# Binding the helix and sheet of RaiA

Lysine and arginine pose an awkward problem for a binder: their tips are charged and well hydrated, while their stems are greasy. The site considered here, on the bacterial ribosome-associated translation inhibitor RaiA, sets a helix rich in both beside a β-sheet of mixed polar and hydrophobic residues. All the structures and binding effects that follow are calculated, with none measured.

The target sequence is: MKTEIIFKQMDASDAAKQKVNQKCKKIERYGLTAMECHITLSNERHIQKAEVVVSAKNFRAHGIGNTSDLYASIDQAFQKVDKTIRRYHDRNVRNSRHEQARV

The starting minibinder, 87 residues long, is: NKEEIIKELKEAFEELSEKMFESFDDDIDDDDFDSYQYLEFGYYYWFKNGGEVTDDVLENVEKAKKYASKNPEDFDKIIELIKKYNQ

Its helix 1, helix 2 and the connecting loop face the site. Every mutation is in the binder, and each mutant is made from and compared with the baseline, the best design so far.

## The two helices and their loop

What do p.Lys10Glu and p.Glu14Tyr together do to binding? It is predicted to become stronger. In helix 1, Lys10 sits near the like charge of target Lys49, whereas Glu10 forms a salt bridge with it. Tyr14 keeps the contact with target Ile64, offering a ring that plausibly suits this hydrophobic neighbor better than a carboxylate. Either mutation could be responsible. Although binder Phe24 loses a backbone hydrogen bond to target Lys83, this mutant becomes the baseline.

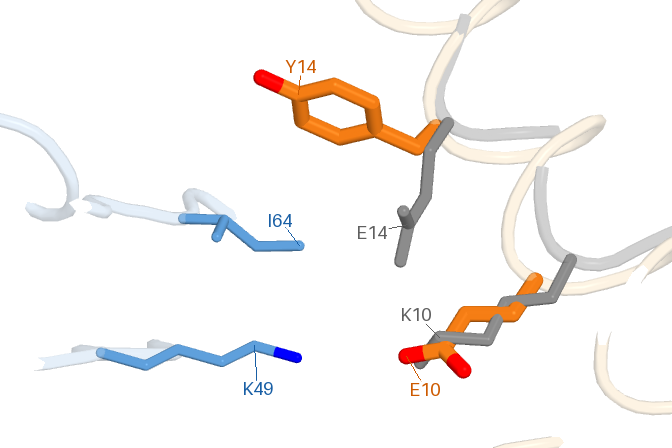
The mutations p.Lys10Glu and p.Glu14Tyr near target Lys49 and Ile64, with old side chains gray, new ones orange and target residues blue. The close-ups each come from a single predicted structure, whose polar contacts are dashed; the text counts only contacts that most of the models share.

Does the mutant with p.Phe21Val, p.Glu40Arg and p.Tyr43Phe bind more tightly or more loosely? Far more loosely, by prediction, with no reliable placement on the target. In the baseline, binder Phe21 lies against target Lys80 and Lys83. From helix 2, Glu40 hydrogen-bonds to the backbone and side chain of target His62, and Tyr43 to target Glu51. Valine shrinks the first contact, arginine reverses a charge and phenylalanine removes a hydroxyl, so the blame cannot be assigned.

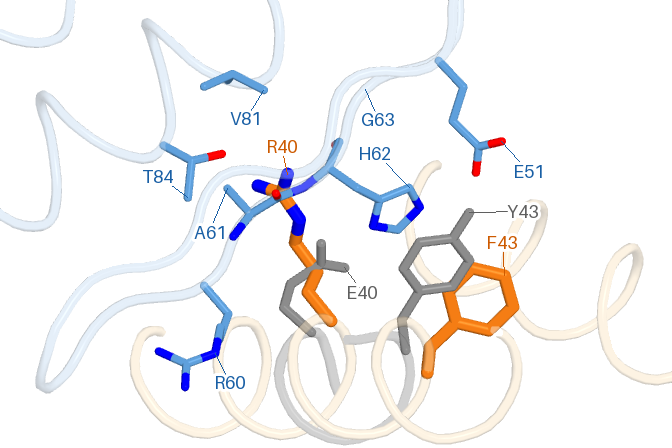
The mutations p.Glu40Arg and p.Tyr43Phe, laid onto the baseline pose, near target Glu51, Arg60 and His62.

Should we expect p.Phe21Tyr and p.Glu40Ala to leave binding intact? No, predicted binding is much worse, and the pose is uncertain. Tyrosine adds only a hydroxyl to the ring beside target Lys80, while alanine removes the carboxylate that holds target His62. Losing that group looks the likelier cause, but the pair does not prove it.

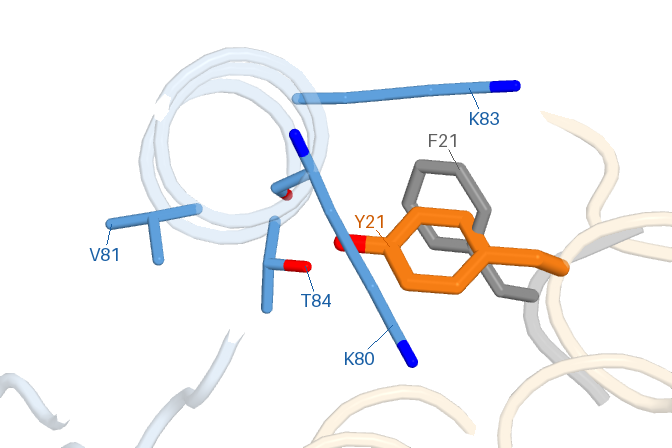
The mutation p.Phe21Tyr, laid onto the baseline pose, beside target Lys80, Lys83 and Thr84.

True or false: p.Ile28Gln and p.Lys48Gly would cost some binding. True, the model predicts a loss and finds no dependable pose. Ile28, in the binder's loop, rests against target Arg87, whose stem may prefer a hydrocarbon to an amide. Binder Lys48 has no lasting target contact, but glycine there could loosen helix 2.

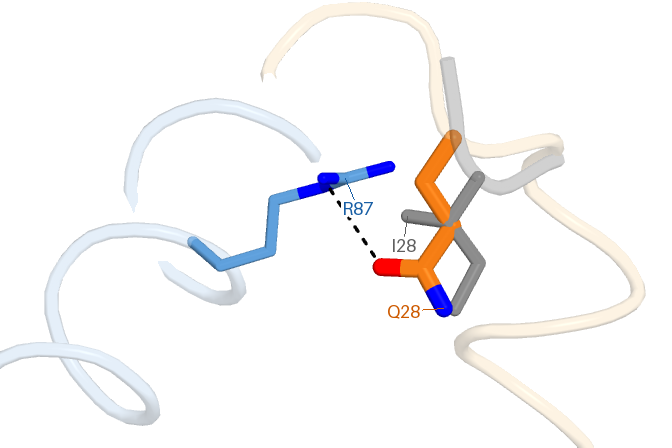
The mutation p.Ile28Gln beside target Arg87.

What follows from p.Glu10Gln and p.Glu40Tyr? Predicted binding becomes much weaker, without a trustworthy pose. Gln10 lacks the charge that pairs with target Lys49. Tyr40 puts a bulky ring where glutamate fits against target Arg60, Ala61 and His62, and probably cannot reproduce its hydrogen bonds.

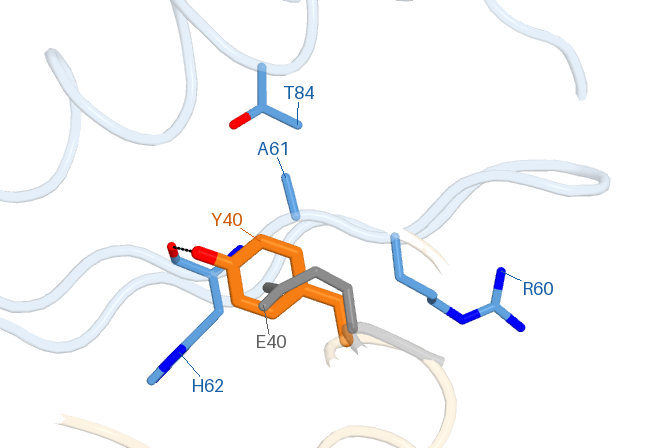
The mutation p.Glu40Tyr near target Arg60, Ala61 and His62.

Do p.Tyr36Trp, p.Tyr43Phe and p.Phe47Tyr tighten or loosen binding? Neither; the mutant is predicted to bind about as well, and the baseline stays. The pose shifts as these helix 2 rings change partners. Position 36 moves from target Thr84 to Lys80, and position 47 from target His38 and Val53 to Glu51. Phe43 loses the hydrogen bond to target Glu51 but keeps His62 and adds Ile64. Binder Tyr14 gains a hydrogen bond to target Gln76, while Ser17 loses one to target Lys80. The gains and losses appear to balance.

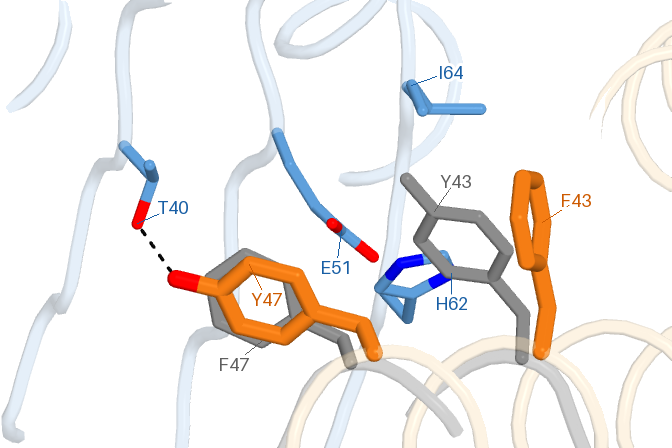
The mutations p.Tyr43Phe and p.Phe47Tyr, with the old binder laid onto the new pose, near target Glu51, His62 and Ile64.

Will binding stay intact with p.Ser17Gly, p.Ile28Arg and p.Tyr36His? It is predicted to change for the worse. Gly17 gives up the hydrogen bond to target Lys80, and His36 only grazes target Thr84. Arg28 replaces snug packing with a glancing approach to target Arg87 and Arg94, which probably repel it. A new salt bridge from binder Asp25 to target Lys83 does not make up the difference.

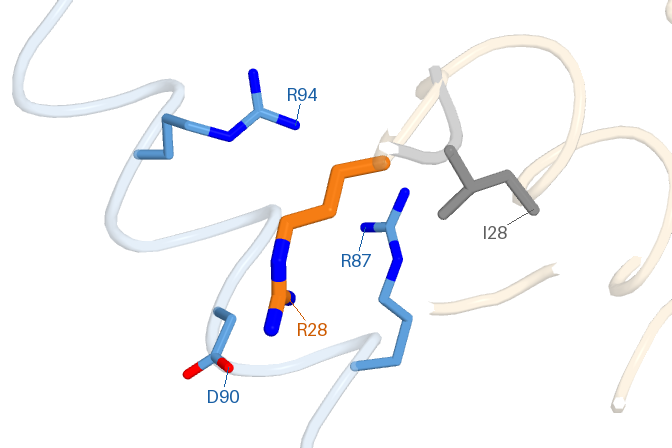
The mutation p.Ile28Arg near target Arg87, Asp90 and Arg94.

True or false: p.Asp26Gly, p.Glu40Ala and p.Phe47Met would sacrifice some binding. True, according to the prediction. Binder position 26 only brushes target Arg87 before and after, and Met47 keeps the contacts with target His38 and Val53. Ala40 still touches target Arg60 and Ala61 but loses the hydrogen bonds to His62. That is the clearest local loss, and again suggests that the carboxylate matters.

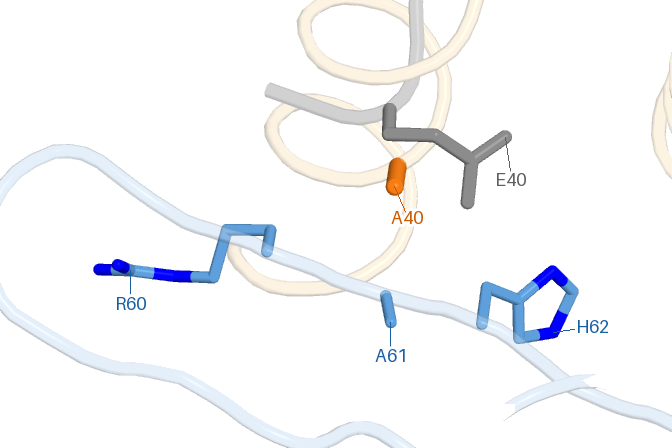
The mutation p.Glu40Ala near target Arg60, Ala61 and His62.

## Along the target's basic helix and onto its sheet

What consequence do p.Glu10Ile and p.Glu18Ala have? Computed binding becomes far weaker, and no convincing pose emerges. The binder's glutamates form salt bridges with target Lys49 and Lys80, respectively. Neither replacement can do so, which plausibly leaves helix 1 poorly anchored.

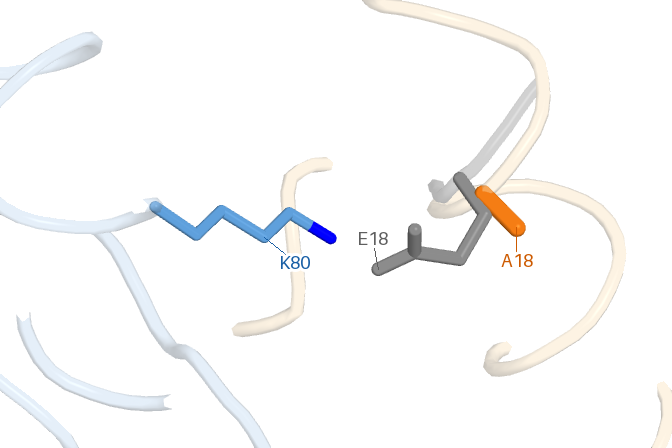
The mutation p.Glu18Ala, laid onto the baseline pose, beside target Lys80.

Is binding tighter or looser with p.Ile28Val and p.Phe33Tyr? Looser, the model predicts. Binder Phe33 nestles among target Thr84, Arg87, Tyr88 and Arg91, but Tyr33 keeps only Tyr88 and Arg91. The shorter Val28 leaves target Arg87 and makes a backbone hydrogen bond to Arg91. Binder Asp30 and Asp34 also lose salt bridges to target Arg94 and Arg91, respectively. Small changes in shape seem to unsettle the charged pairs nearby.

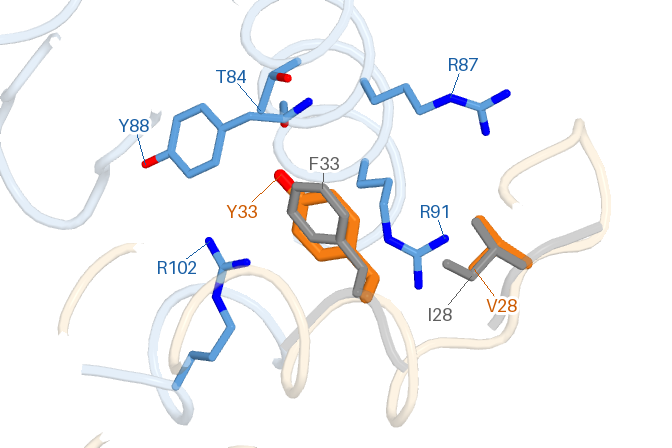
The mutations p.Ile28Val and p.Phe33Tyr near target Thr84, Arg87, Tyr88 and Arg91.

Should p.Phe21Thr, p.Phe33Met and p.Asp34Gln preserve binding or change it? They leave predicted binding about the same, so the baseline is kept. Thr21 touches target Lys80 and Thr84 instead of Lys80 and Lys83. Met33 merely skims target Arg91, and Gln34 loses the salt bridge to it. New contacts, including binder Phe24 against target Arg87, may compensate, but the contacts do not fully explain this tolerance.

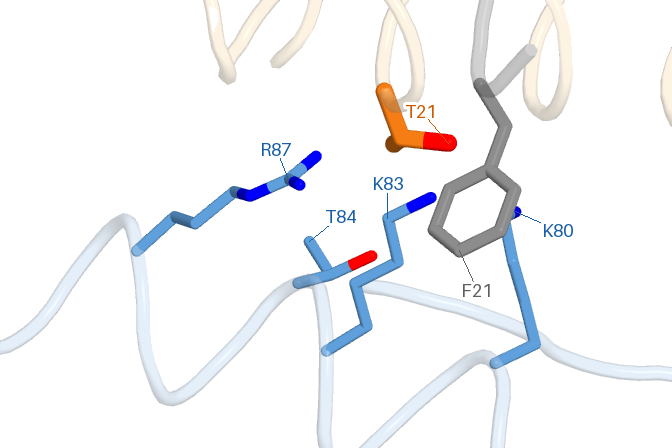
The mutation p.Phe21Thr near target Lys80, Lys83 and Thr84.

True or false: p.Glu10Lys, p.Asp34Gln and p.Phe41Asp would cost binding. True, a loss is predicted. Lys10 pairs with target Glu51 but again faces the like charge of Lys49, and Gln34 lets go of target Arg91. Asp41 gains a salt bridge with target Arg60 at the expense of the ring's packing against Asn58, Phe59 and Arg60. An exposed ion pair may be a poor exchange for that broad contact.

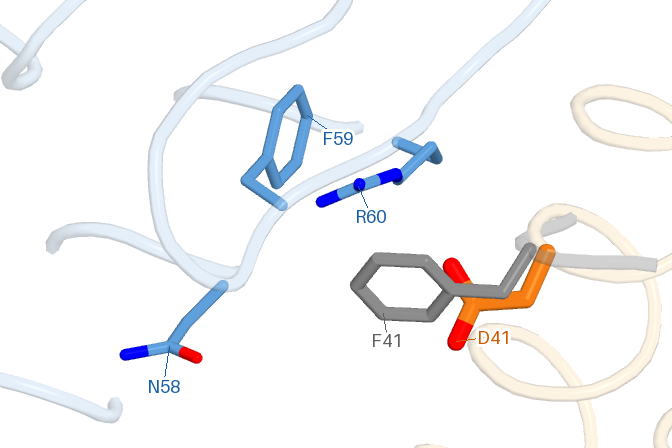
The mutation p.Phe41Asp near target Asn58, Phe59 and Arg60.

What happens to binding with p.Phe21Tyr, p.Leu39Tyr and p.Lys48Met? It is predicted to become much stronger, and this mutant is the new baseline. Tyr21 stays against target Lys80 and hydrogen-bonds to the backbone of His62, linking the target's helix and sheet. Tyr39 and Met48, at positions previously without steady contact, lightly touch target His62 and His38, respectively. Binder Ser17 switches its hydrogen bond from target Lys80 to His62, Phe24 gains target Thr84, and Asp25 pairs with target Lys83.

The new hydroxyl at position 21 is an attractive explanation, though no mutant isolates it. The same tyrosine fares badly alongside p.Glu40Ala, so any benefit seems to depend on its neighbors.

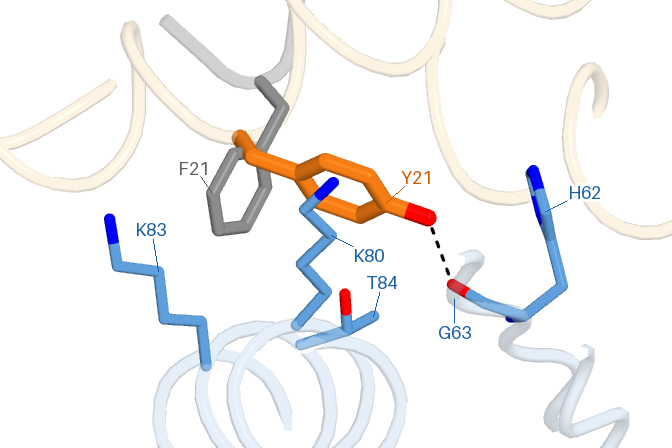
The mutation p.Phe21Tyr near target His62, Gly63 and Lys80.

Does the mutant with p.Tyr14Glu and p.Tyr21Asp hold on more tightly or more loosely? Much more loosely, by calculation. Glu14 makes no steady contact where tyrosine covers target Ile64. Asp21 gives up target His62 and Lys80 for a backbone hydrogen bond to Lys83. The salt bridges of binder Glu18 and Asp25 disappear too. Extra negative charge apparently cannot replace these rings, even beside a basic surface.

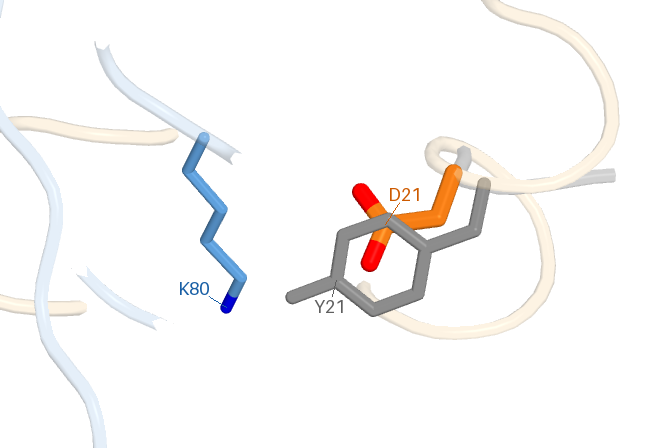
The mutation p.Tyr21Asp, with the old binder laid onto the new pose, beside target Lys80.

Can we expect binding to survive p.Glu18Ile and p.Phe33Leu unchanged? No, the prediction is far worse and the pose unresolved. Ile18 cannot form the salt bridge to target Lys80, and Leu33 offers less surface to target Thr84, Arg87, Tyr88 and Arg91. Since an earlier mutant tolerates methionine at position 33, suspicion leans toward the loss of binder Glu18.

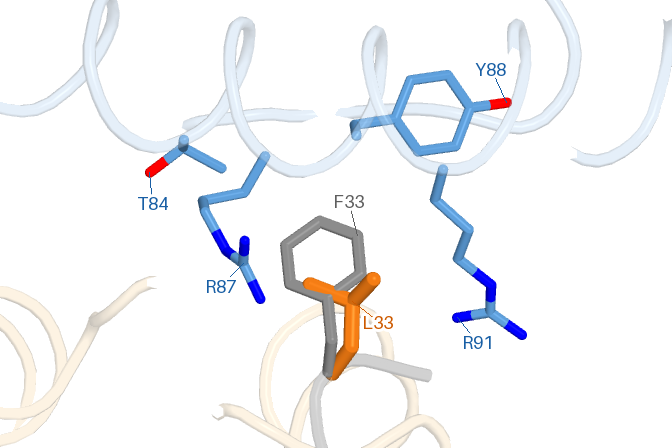
The mutation p.Phe33Leu near target Thr84, Arg87, Tyr88 and Arg91.

## The interface around helix 2

True or false: p.Tyr39Ser and p.Met48Lys would give up some binding. True, the predicted loss is large, and the binder cannot be placed with confidence. The old side chains only brush target His62 and His38, so contacts do not explain the size of the effect. Earlier baselines carry Lys48, which hints that the small Ser39 is the trouble, perhaps by supporting the binder's fold less well than leucine or tyrosine.

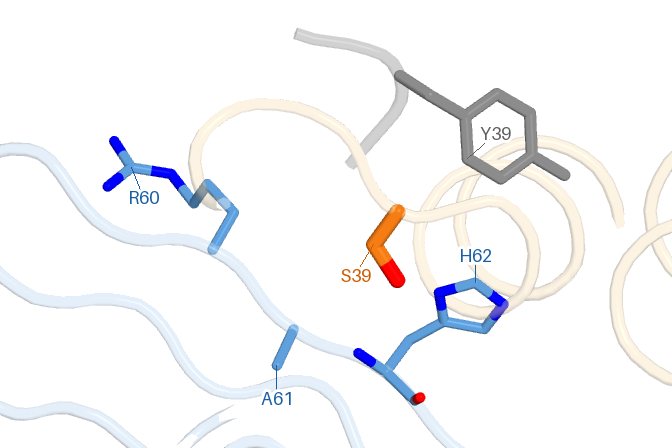
The mutation p.Tyr39Ser, laid onto the baseline pose, near target Arg60, Ala61 and His62.

How do p.Met20Leu, p.Phe33Trp and p.Phe47Lys affect binding? It becomes weaker in the model. Leu20 loses a faint contact with target Thr84. Trp33 keeps phenylalanine's partners and adds target Phe59, but binder Asp30 trades its salt bridge with target Arg87 for one with Arg91. Lys47 pairs with target Glu51 and leaves Val53. Uncovering that hydrophobic residue may contribute, and the added contacts bring no net gain.

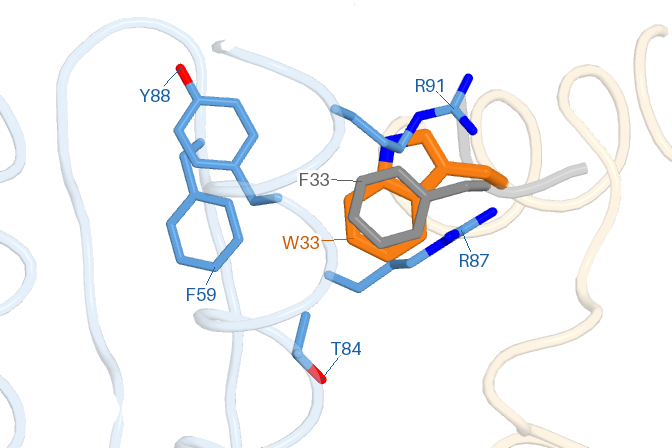
The mutation p.Phe33Trp near target Phe59, Thr84, Arg87, Tyr88 and Arg91.

Would p.Asp25Trp, p.Asp30Asn and p.Tyr44Gln make binding tighter or looser? Far looser, as predicted, with no credible pose. Binder Asp25 pairs with target Lys83, and Asp30 with target Arg87 and Arg94; both replacements erase the charge. Gln44 removes a ring that lies across target Val53, Ser55 and Arg60. The mutant thus probably weakens its hold on helix and sheet at once.

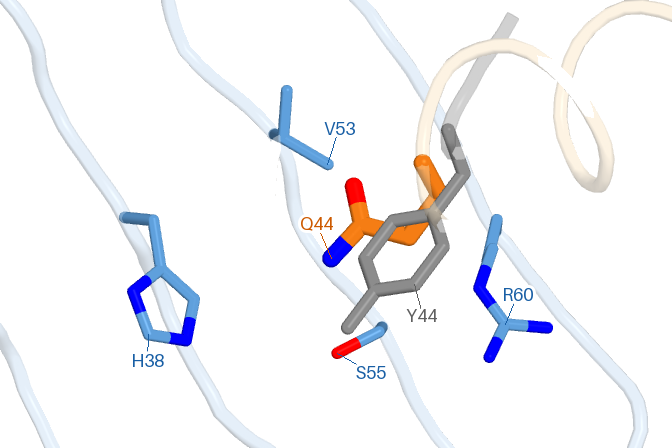
The mutation p.Tyr44Gln near target Val53, Ser55 and Arg60.

Should we expect p.Glu18Thr, p.Ile28Gln and p.Glu40Arg to keep binding intact or alter it? They alter predicted binding greatly for the worse, leaving the pose in doubt. Thr18 cannot form the salt bridge to target Lys80, and Gln28 puts a polar group against target Arg87. Arg40 replaces the carboxylate holding target His62 with a positive charge near Arg60. Any of these could contribute.

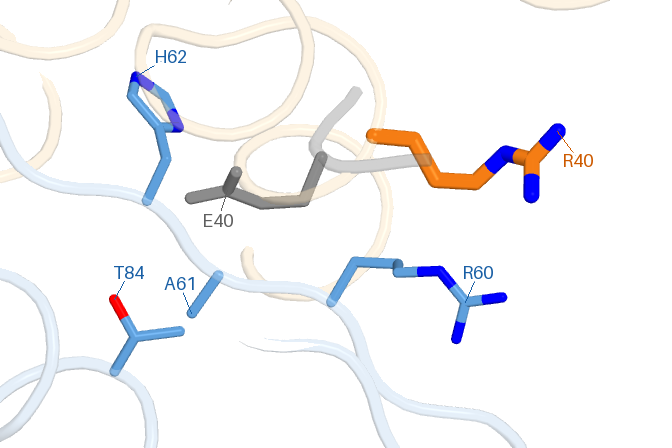
The mutation p.Glu40Arg, laid onto the baseline pose, near target Arg60, Ala61 and His62.

## What RaiA asks of a binder

The best design carries p.Lys10Glu, p.Glu14Tyr, p.Phe21Tyr, p.Leu39Tyr and p.Lys48Met. It is predicted to bind far better than the start, with a confidently modelled interface.

Its sequence is: NKEEIIKELEEAFYELSEKMYESFDDDIDDDDFDSYQYYEFGYYYWFMNGGEVTDDVLENVEKAKKYASKNPEDFDKIIELIKKYNQ

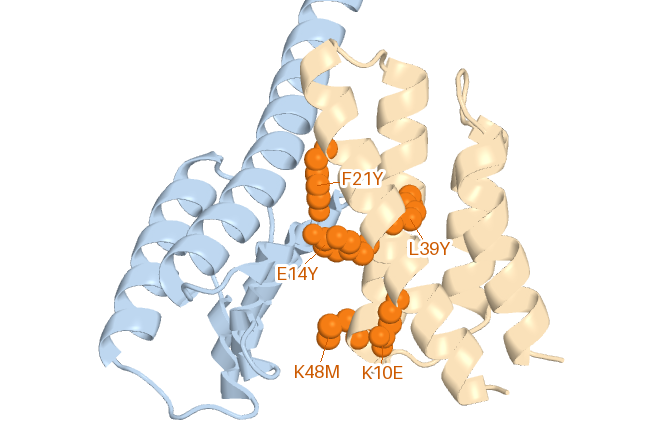
The whole final complex, with the target pale blue, the binder pale orange and side chains that differ from the start as orange spheres.

Because every mutant combines mutations, preferences at single positions are inferences. Along the target's basic helix, the predictions favor acids for the charged tips: binder Glu18 for Lys80, Asp25 for Lys83, and Asp30 for Arg87 and Arg94. Hydrophobic binder residues Phe24, Ile28 and Phe33 cover the stems and their neighbors, although Phe33 and Asp34 can be replaced in at least one combination.

On the sheet, the predictions favor hydrogen bonds to target His62 from binder Glu40, Tyr21 and Ser17. Around these, they favor rings at binder positions 14, 41, 43, 44 and 47, covering target Ile64, Phe59, Arg60 and Val53, and a large side chain at 39. Glutamate is favored at binder position 10, near target Lys49, though its salt bridge is not among the final model's main contacts.

The changes to avoid, on these predictions, are replacing binder Glu18, Ile28 or Glu40, bringing positive charge toward the target's lysines and arginines, and trading a well-seated ring for a charged side chain, even one that gains a salt bridge.